Interviewer: The target is a DUF3347 domain-containing protein from an unclassified Bacteriovorax.

Target sequence: MKKILVLIILGFSIFAKEAVDPKTKKLLIKSLETNEKLHESYFSYDVKKVVDVKKDLVKSLTKVEHKKIKPIIKNAIKYLKKIANSNSRDDNNKYYHFANVYLIRVINKFDLGEKYQAYYCPMVRKKWIQDISKKEKVHNPYDPTMPHCGGRL

Starting nanobody, numbered sequentially: QVQLVESGGGLVQAGDSLRLSCAASGRTISDYNTAWFRQAPGKEREFVAAISSIFGFTYYADSVRGRFTISKDNAKNTVNLRMNSLKSEDTAIYYCAAVPADPDSGKPISRKDFYWGQGTQVTVSS

Backbone model:
């Protein structure tokens, strides 16, 4: 009796992410590419650049019309729109974290490939998404004194 | 409020091992996410390793991954750092830090909100 033989029938259904039509998948991958740029904008933290890239991400996310994904994306957009030049870094970090919480729900529920994954640092108690295909390790966007604090969820 | 006291520092040779301990008092360490930081002379304080409170997930700076191990001992109310294959660049004051695992207020958390120990010196000679 091989324990592996039954996994496809029972285990796959439990762990399988929902497939997405090619148009929606392409839009979401483009949005995740833009979010990678937003993540990178935090490393040296120029708030004007953070706000500019966030606007590009909002524009990209707004194109997503999928029935199940759009409600989740609307919450991410809500928090991204709160990121502003006049805010403290701590407030912009909080809003970026909440936006990432909703984007992470999308990448956990729907099949968007393996390139973008959720990360967490327990010292800042905040989540983000980054590209795992790069040789660069974890880069925490929230605190420049601990750029390597974090790991995959 | 939690009080943190580091111990186990000292002078060692390159290639040696050393074990640091961070004793918590006033509060149970299991209610905190905890980390080790270090500061070499003339440098900014940098992250070394962290451990989450409930599930004990561990996180490491790239410079120490594979050499250092962070762990909890809930019975002794400590967080420990086992340092193997020590190098001269590991020479620093090592600090324990803690932050509450579940913030009640929803306030932003930044490094200035951490509880810090006083530090313990580690010196690695060639």
């Amino acid at each position: 009796m091989k324990k592996i033989l039954v996994l496809i029938i029972l285990g796959f259904s439990i762990f399988a992410k929902e497939a997405v039509d090619p148009k929606t998948k392409k839009l979401l991958i483009k949005s995740l590419e833009t979010n990678e740029k937003l993540h990178e904008s935090y490393f040296s933290y120029d708030v004007k650049k953070v706000v500019d890239v966030k606007k590009d991400l909002v524009k990209s996310l707004t194109k997503v019309e999928h029935k199940k994904i759009k409600p989740i994306i609307k919450n991410a957009i809500k928090y991204l729109k709160k990121i502003a030049n006049s805010n403290s870094r701590d407030d912009n970090n909080k809003y970026y974290h909440f936006a990432n919480v909703y984007l992470i729900r999308v990448i956990n529920k729907f099949d968007l490939g393996e390139k973008y994954q959720a990360y967490y640092c327990p010292m800042v108690r905040k989540k983000w998404i980054q590209d795992i295909s790069k040789k660069e390790k974890v880069h925490n966007p929230y605190d420049p004194t601990m750029p390597h604090c974090g790991g995959r969820l | 409020q939690v009080q943190l006291v580091e111990s186990g520092g000292g002078l060692v040779q390159a290639g040696d091992s050393l074990r640091l301990s961070c004793a918590a008092s006033g509060r149970t360490i299991s209610d905190y996410n905890t980390a080790w930081f270090r500061q070499a002379p003339g440098k900014e304080r940098e992250f070394v390793a962290a451990i989450s409170s409930i599930f004990g997930f561990t996180y490491y700076a790239d410079s120490v991954r594979g050499r250092f191990t962070i762990s909890k001992d809930n019975a002794k109310n400590t967080v420990n750092l086992r340092m193997n294959s020590l190098k001269s660049e590991d020479t620093a004051i090592y600090y324990c830090a803690a932050v509450p695992a579940d913030p009640d207020s929803g306030k932003p958390i930044s490094r200035k909100d951490f509880y810090w120990g006083q530090g313990t010196q580690v010196t690695v000679s060639s």

All structures and outcomes here are computed predictions, with no experiments behind them.

Is the interaction likely to be reinforced by F114I, in the binder's CDR3?

Designer: No, it is likely left as is. F114 rests against the target's M123 and M146, whereas isoleucine only grazes M146. The binder's R111 also trades target T145 for D143. These contacts don't explain why losing the ring costs so little. The starting sequence remains the working design.

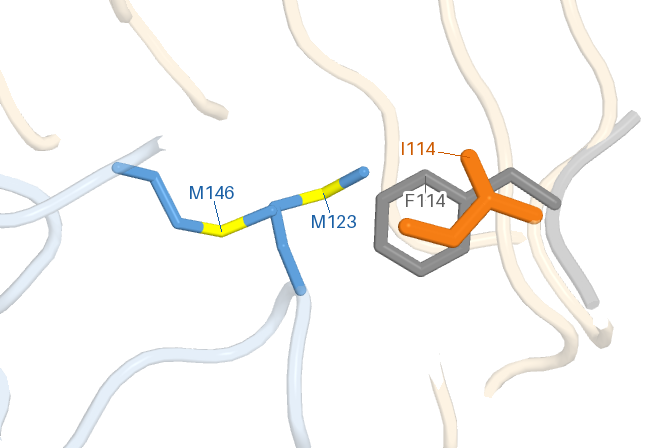
F114I beside target M123 and M146, with the old side chain gray, the new one orange and target residues blue. Here and below, any dashes link polar atoms that lie close in one sampled model; the text follows the consensus of the predictions, so the two can differ.

Interviewer: Tell me whether Y59W, in CDR2, improves affinity.

Designer: No, predicted affinity drops, so tyrosine stays. Y59 lies against the target's P122, G150 and G151, and tryptophan loses G151. Glycines let a partner come close to the backbone, and the larger ring may fit that surface less well.

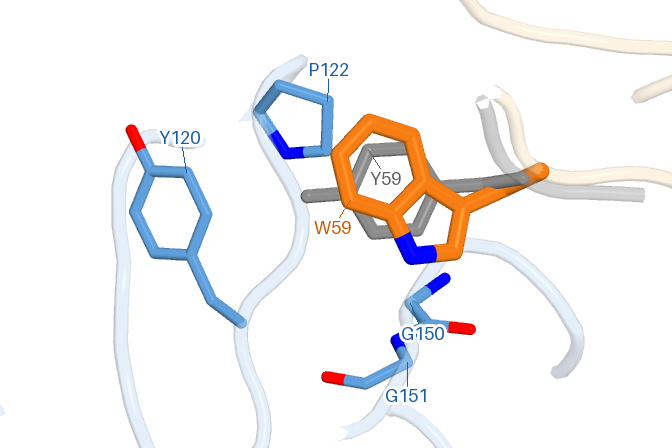
Y59W with target Y120, P122, G150 and G151.

Interviewer: Does P108W, in CDR3, weaken the interaction?

Designer: No, the modelled interaction is essentially unaffected. Proline touches D90 on a target helix, while tryptophan finds no lasting partner. That contact seems dispensable, and the large ring adds nothing in its place. The mutation is not kept.

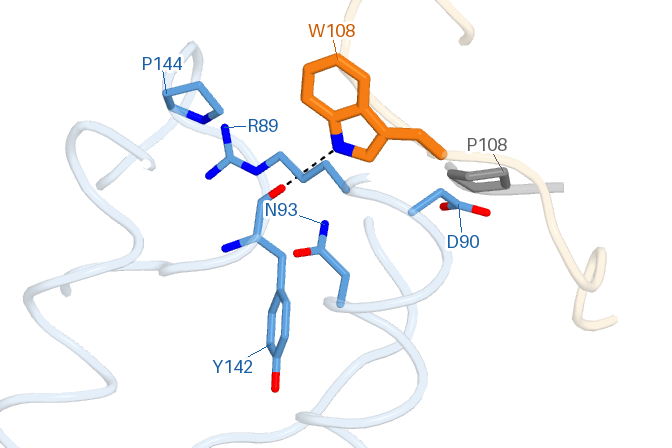
P108W near target D90, N93 and Y142, with the old binder laid onto the new pose.

Interviewer: Good or bad for binding: A97G, at the base of CDR3?

Designer: Neither, by the prediction. Alanine only brushes the target's M123, and glycine does the same, so the methyl group appears to contribute little to the interface. The working design keeps alanine.

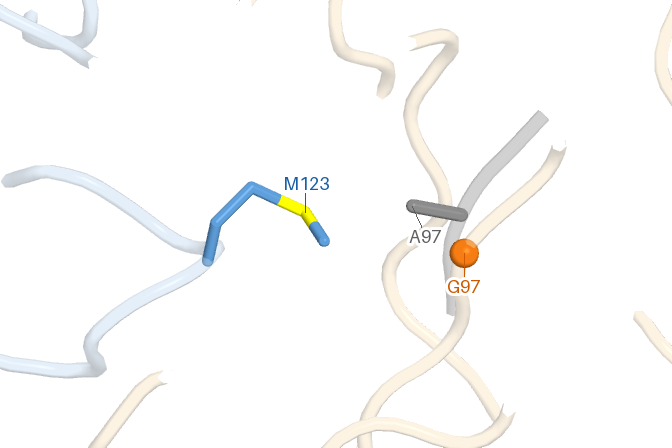
A97G beside target M123.

Interviewer: Determine whether binding rises after N33Y, in CDR1.

Designer: No, predicted binding falls sharply, and the variant is dropped. N33 sits against the target's P122 and hydrogen bonds to its backbone. With tyrosine, the binder cannot be placed reliably, so there are no new contacts to read. Plausibly a bulky ring cannot fit where the short amide reaches the backbone.

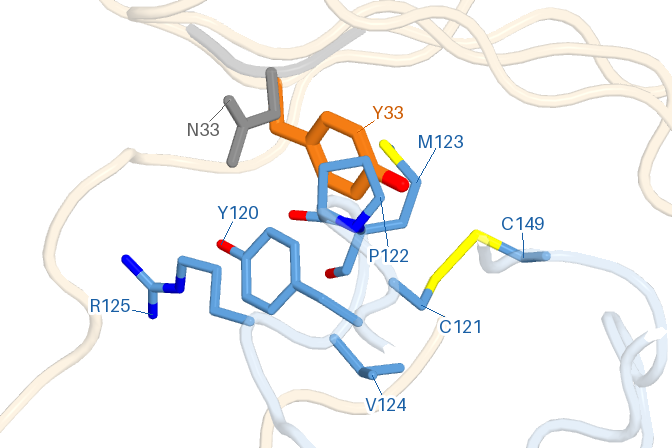
N33Y laid onto the earlier design's pose, near target P122, M123 and their neighbours.

Interviewer: Would the I109V variant, in CDR3, be a stronger or a weaker candidate?

Designer: Much stronger, the prediction suggests. Isoleucine contacts the target's R125 and makes a backbone hydrogen bond to K126. Valine keeps both, settles against target V124 and forms a backbone-to-backbone hydrogen bond with it. Elsewhere, binder D62 gains a hydrogen bond to target H148. Valine is still branched and nonpolar but one carbon smaller, which may let the two main chains come close enough to pair. This becomes the working design.

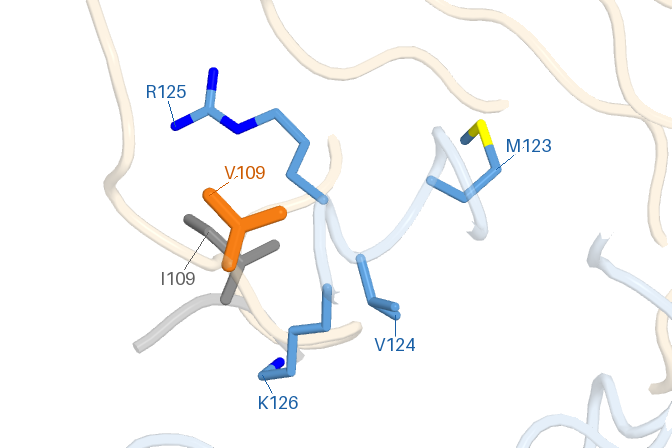
I109V with target M123, V124, R125 and K126.

Interviewer: Is Y59P, in CDR2, likely to reinforce the interaction?

Designer: Yes, it is predicted to, and it joins I109V in the working design. Tyrosine covers the target's P122, G150 and G151, while proline meets C149 and G150. The binder's F55 and F57 both gain contact with target Y120, and F55 also reaches L153. A compact residue that restricts the backbone may help those neighbouring rings settle, so part of the benefit could lie away from the mutation itself.

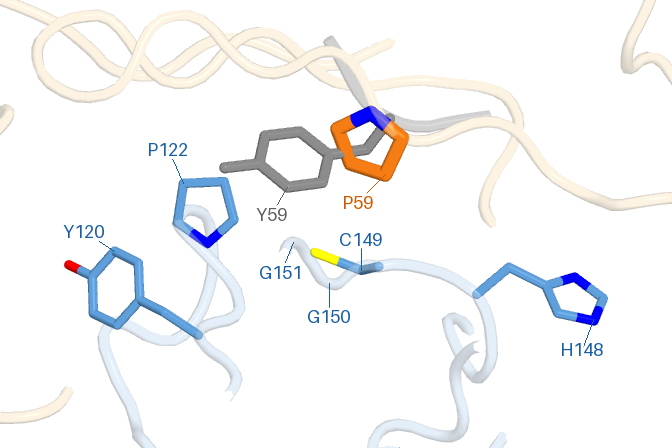
Y59P with target P122, C149, G150 and G151.

Interviewer: Does F57S, also in CDR2, improve affinity?

Designer: No, computed affinity drops steeply. F57 spans the target's Y120, P122, G150 and G151, while serine just skims G151. The backbone hydrogen bond between binder F47 and target T145 disappears too. The ring seems to bridge two stretches of the target in a way a small polar side chain cannot. Phenylalanine stays.

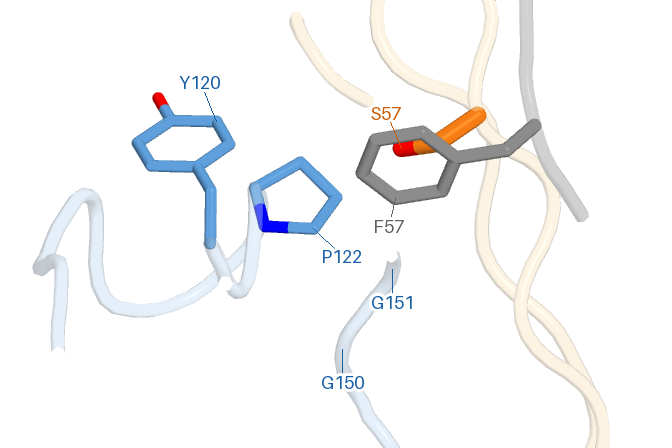
F57S with target Y120, P122, G150 and G151.

Interviewer: Does P59R weaken the interaction?

Designer: Yes, it greatly weakens the predicted interaction. Proline nestles against the target's C149 and G150, but the arginine variant has no dependable placement, so the cause is uncertain. Taken with tyrosine and tryptophan, the result suggests that this site prefers something compact to a large ring or a long, charged chain. Proline is retained.

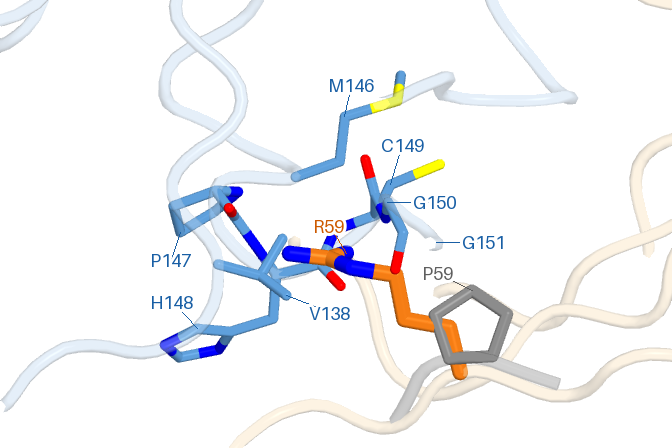
P59R laid onto the earlier design's pose, near target H148, C149, G150 and G151.

Interviewer: Is V99R, in CDR3, good or bad for binding?

Designer: Neither good nor bad, as modelled. Arginine keeps valine's contact with target M123 and adds a hydrogen bond to its backbone, but the binder shifts. Its A50 moves from target M123 to P122, and its F57 picks up target R152 and L153. Meanwhile binder F47 loses both its backbone bond to target T145 and its contact with M146. The gains and losses appear to cancel, and valine stays.

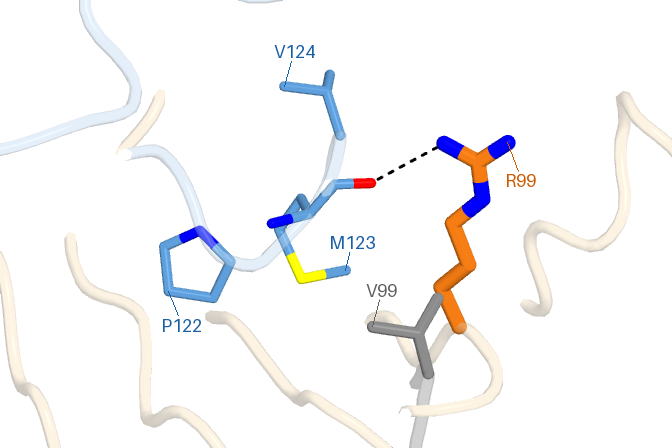
V99R with target P122, M123 and V124.

Interviewer: Does binding rise after A98V, in CDR3?

Designer: No, predicted binding stays flat. Either residue makes only glancing contact with the target's M123, so the added bulk finds little more to cover. Binder A50 loses its contact with that methionine, at no evident cost. The mutation is not carried forward.

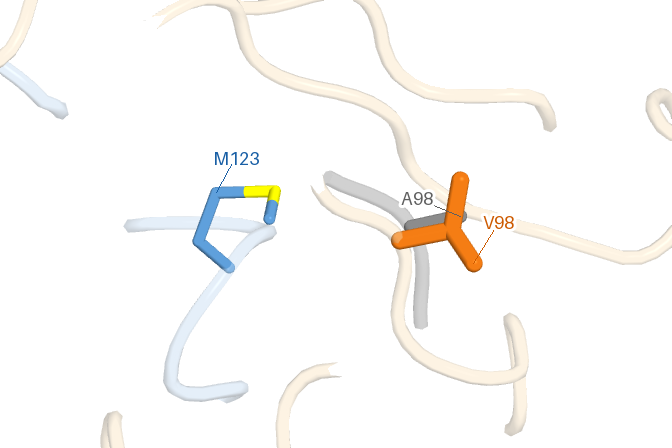
A98V beside target M123.

Interviewer: Would N33L, in CDR1, make a stronger or a weaker candidate?

Designer: Far weaker, it seems from the prediction. Leucine still touches the target's P122, but its side chain cannot make asparagine's hydrogen bond to the backbone. The binder's F47, S52 and F55 also lose contact with target H148, P122 and L153, respectively. Leucine is close to asparagine in shape, so this result and the tyrosine variant together point to a need for the well-placed amide. N33 stays.

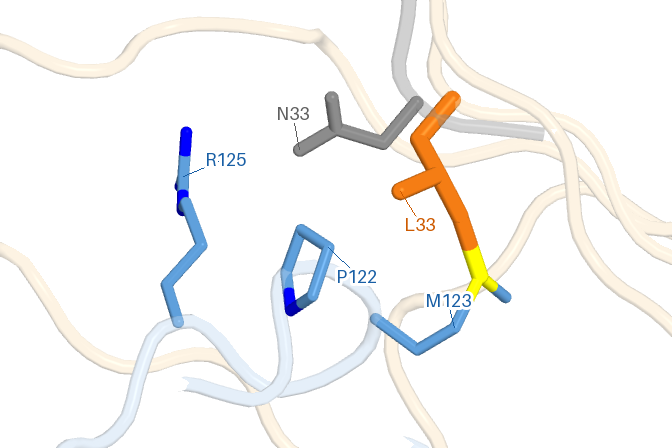
N33L with target P122, M123 and R125.

Interviewer: Is the interaction likely to be reinforced by K107H, in CDR3?

Designer: Yes, it is expected to be reinforced. Both residues make a backbone hydrogen bond to the target's R125, so the differences lie elsewhere. Binder D102 gains a salt bridge with that arginine, binder V99 comes against it, and binder S105 gains a backbone hydrogen bond to target H97. The binder's A50 and R111 let go of target M123 and M146, respectively. Replacing a positive lysine with a mostly neutral histidine may help the loop close around the positive arginine. K107H enters the working design.

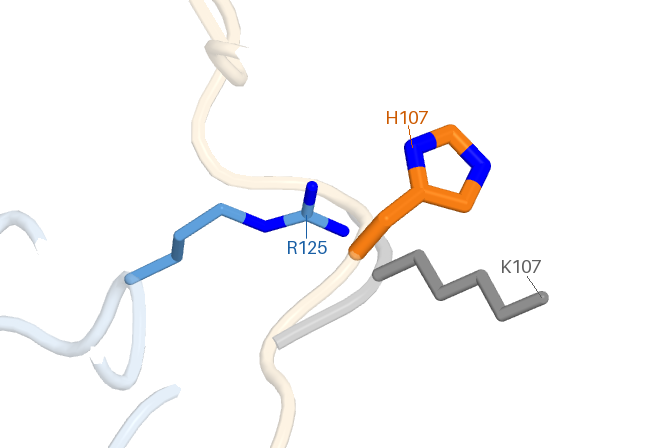
K107H beside target R125.

Interviewer: Tell me whether affinity improves with S110P, in CDR3.

Designer: No, predicted affinity drops a long way. Serine lightly touches the target's D90, V124 and K126, and proline keeps only the faint contact with D90. Next door, binder V109 no longer nestles against target V124. Proline restricts backbone angles and lacks an amide hydrogen, so it may distort the stretch that pairs with the target. Serine stays.

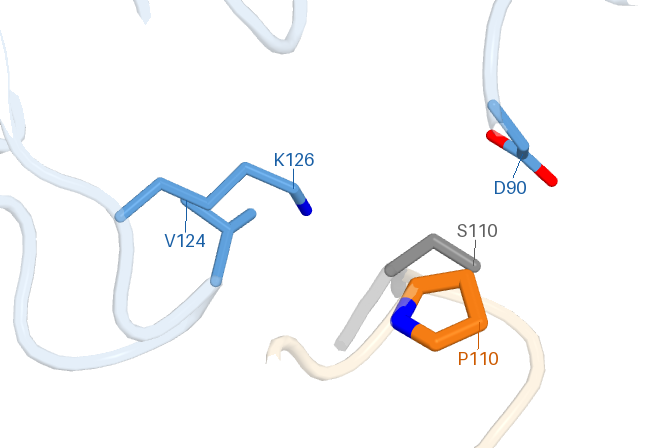
S110P with target D90, V124 and K126.

Interviewer: Does S52L, in CDR2, weaken the interaction?

Designer: Yes, the modelled interaction is much weaker. Serine sits against target P122, and leucine reaches M123 as well, while binder F55 also gains P122. However, binder F47 loses target H148 and C149, and binder F57 loses target Y120. The larger side chain may act as a wedge, gaining local contact while lifting those rings away. It is not kept.

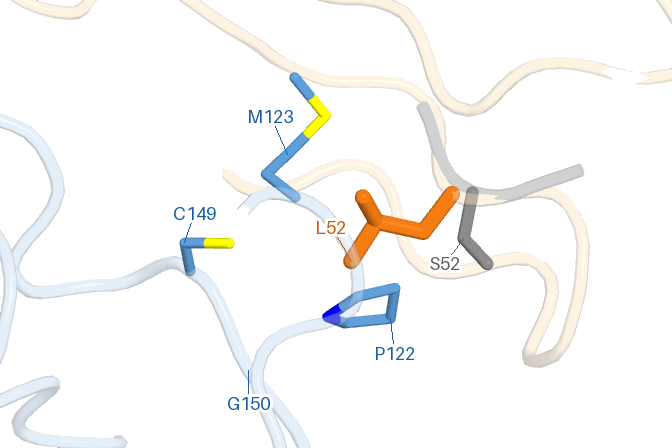
S52L near target P122, M123, C149 and G150, with the old binder laid onto the new pose.

Interviewer: Good or bad for binding: F55Y, in CDR2?

Designer: Neither, according to the prediction. Both rings lie against the target's Y120 and L153, and the added hydroxyl brings no new interaction. The shared aromatic surface seems to be enough, and the working design keeps phenylalanine.

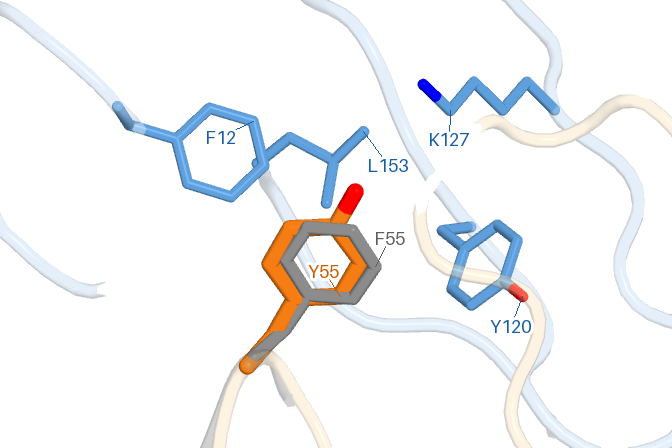
F55Y with target Y120, K127 and L153.

Interviewer: Which design comes out best overall?

Designer: The one carrying I109V, Y59P and K107H. It is predicted to bind far better than the starting nanobody, and its interface is modelled with confidence.

Final sequence: QVQLVESGGGLVQAGDSLRLSCAASGRTISDYNTAWFRQAPGKEREFVAAISSIFGFTPYADSVRGRFTISKDNAKNTVNLRMNSLKSEDTAIYYCAAVPADPDSGHPVSRKDFYWGQGTQVTVSS

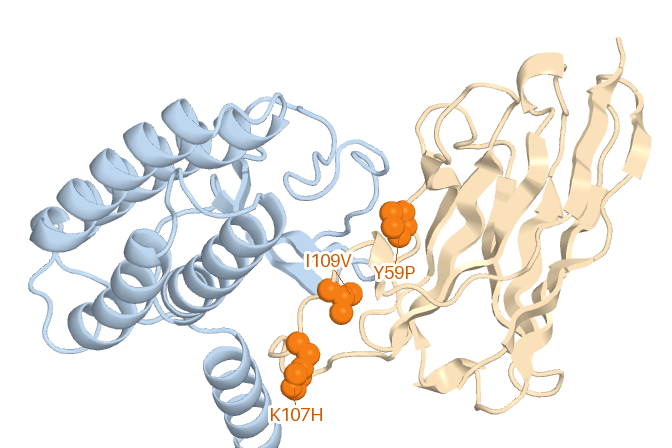
The whole final complex, with the target pale blue, the binder pale orange and the side chains that differ from the start as orange spheres.

Interviewer: What does this target want from a binder?

Designer: The predictions favor a close fit along the target's P122 to K126, with hydrogen bonds to its backbone. On the binder, that means asparagine at 33 and a small branched valine at 109. They also favor histidine over lysine at 107, with binder D102 forming a salt bridge to target R125.

Around that core, they favor aromatic cover. Binder F57 bridges target Y120, P122 and G151, and either phenylalanine or tyrosine at binder position 55 covers target Y120 and L153. A compact proline at binder position 59 suits target C149 and G150. The framework takes part too, with F47 along the target loop from T145 to C149 and D62 engaging target K137 and H148, though no variant tests those two positions directly.

Interviewer: And what should a binder avoid?

Designer: The predictions disfavor tyrosine or leucine at 33, leucine's bulk at 52, serine in place of the ring at 57, and tryptophan or arginine at 59. Proline depends on its setting, helping at 59 and hurting badly at 110. The mutations at 97, 98, 99, 108 and 114 make little predicted difference. A larger side chain can gain contacts while costing others elsewhere, so the predictions favor residues that let their neighbours settle against the target too.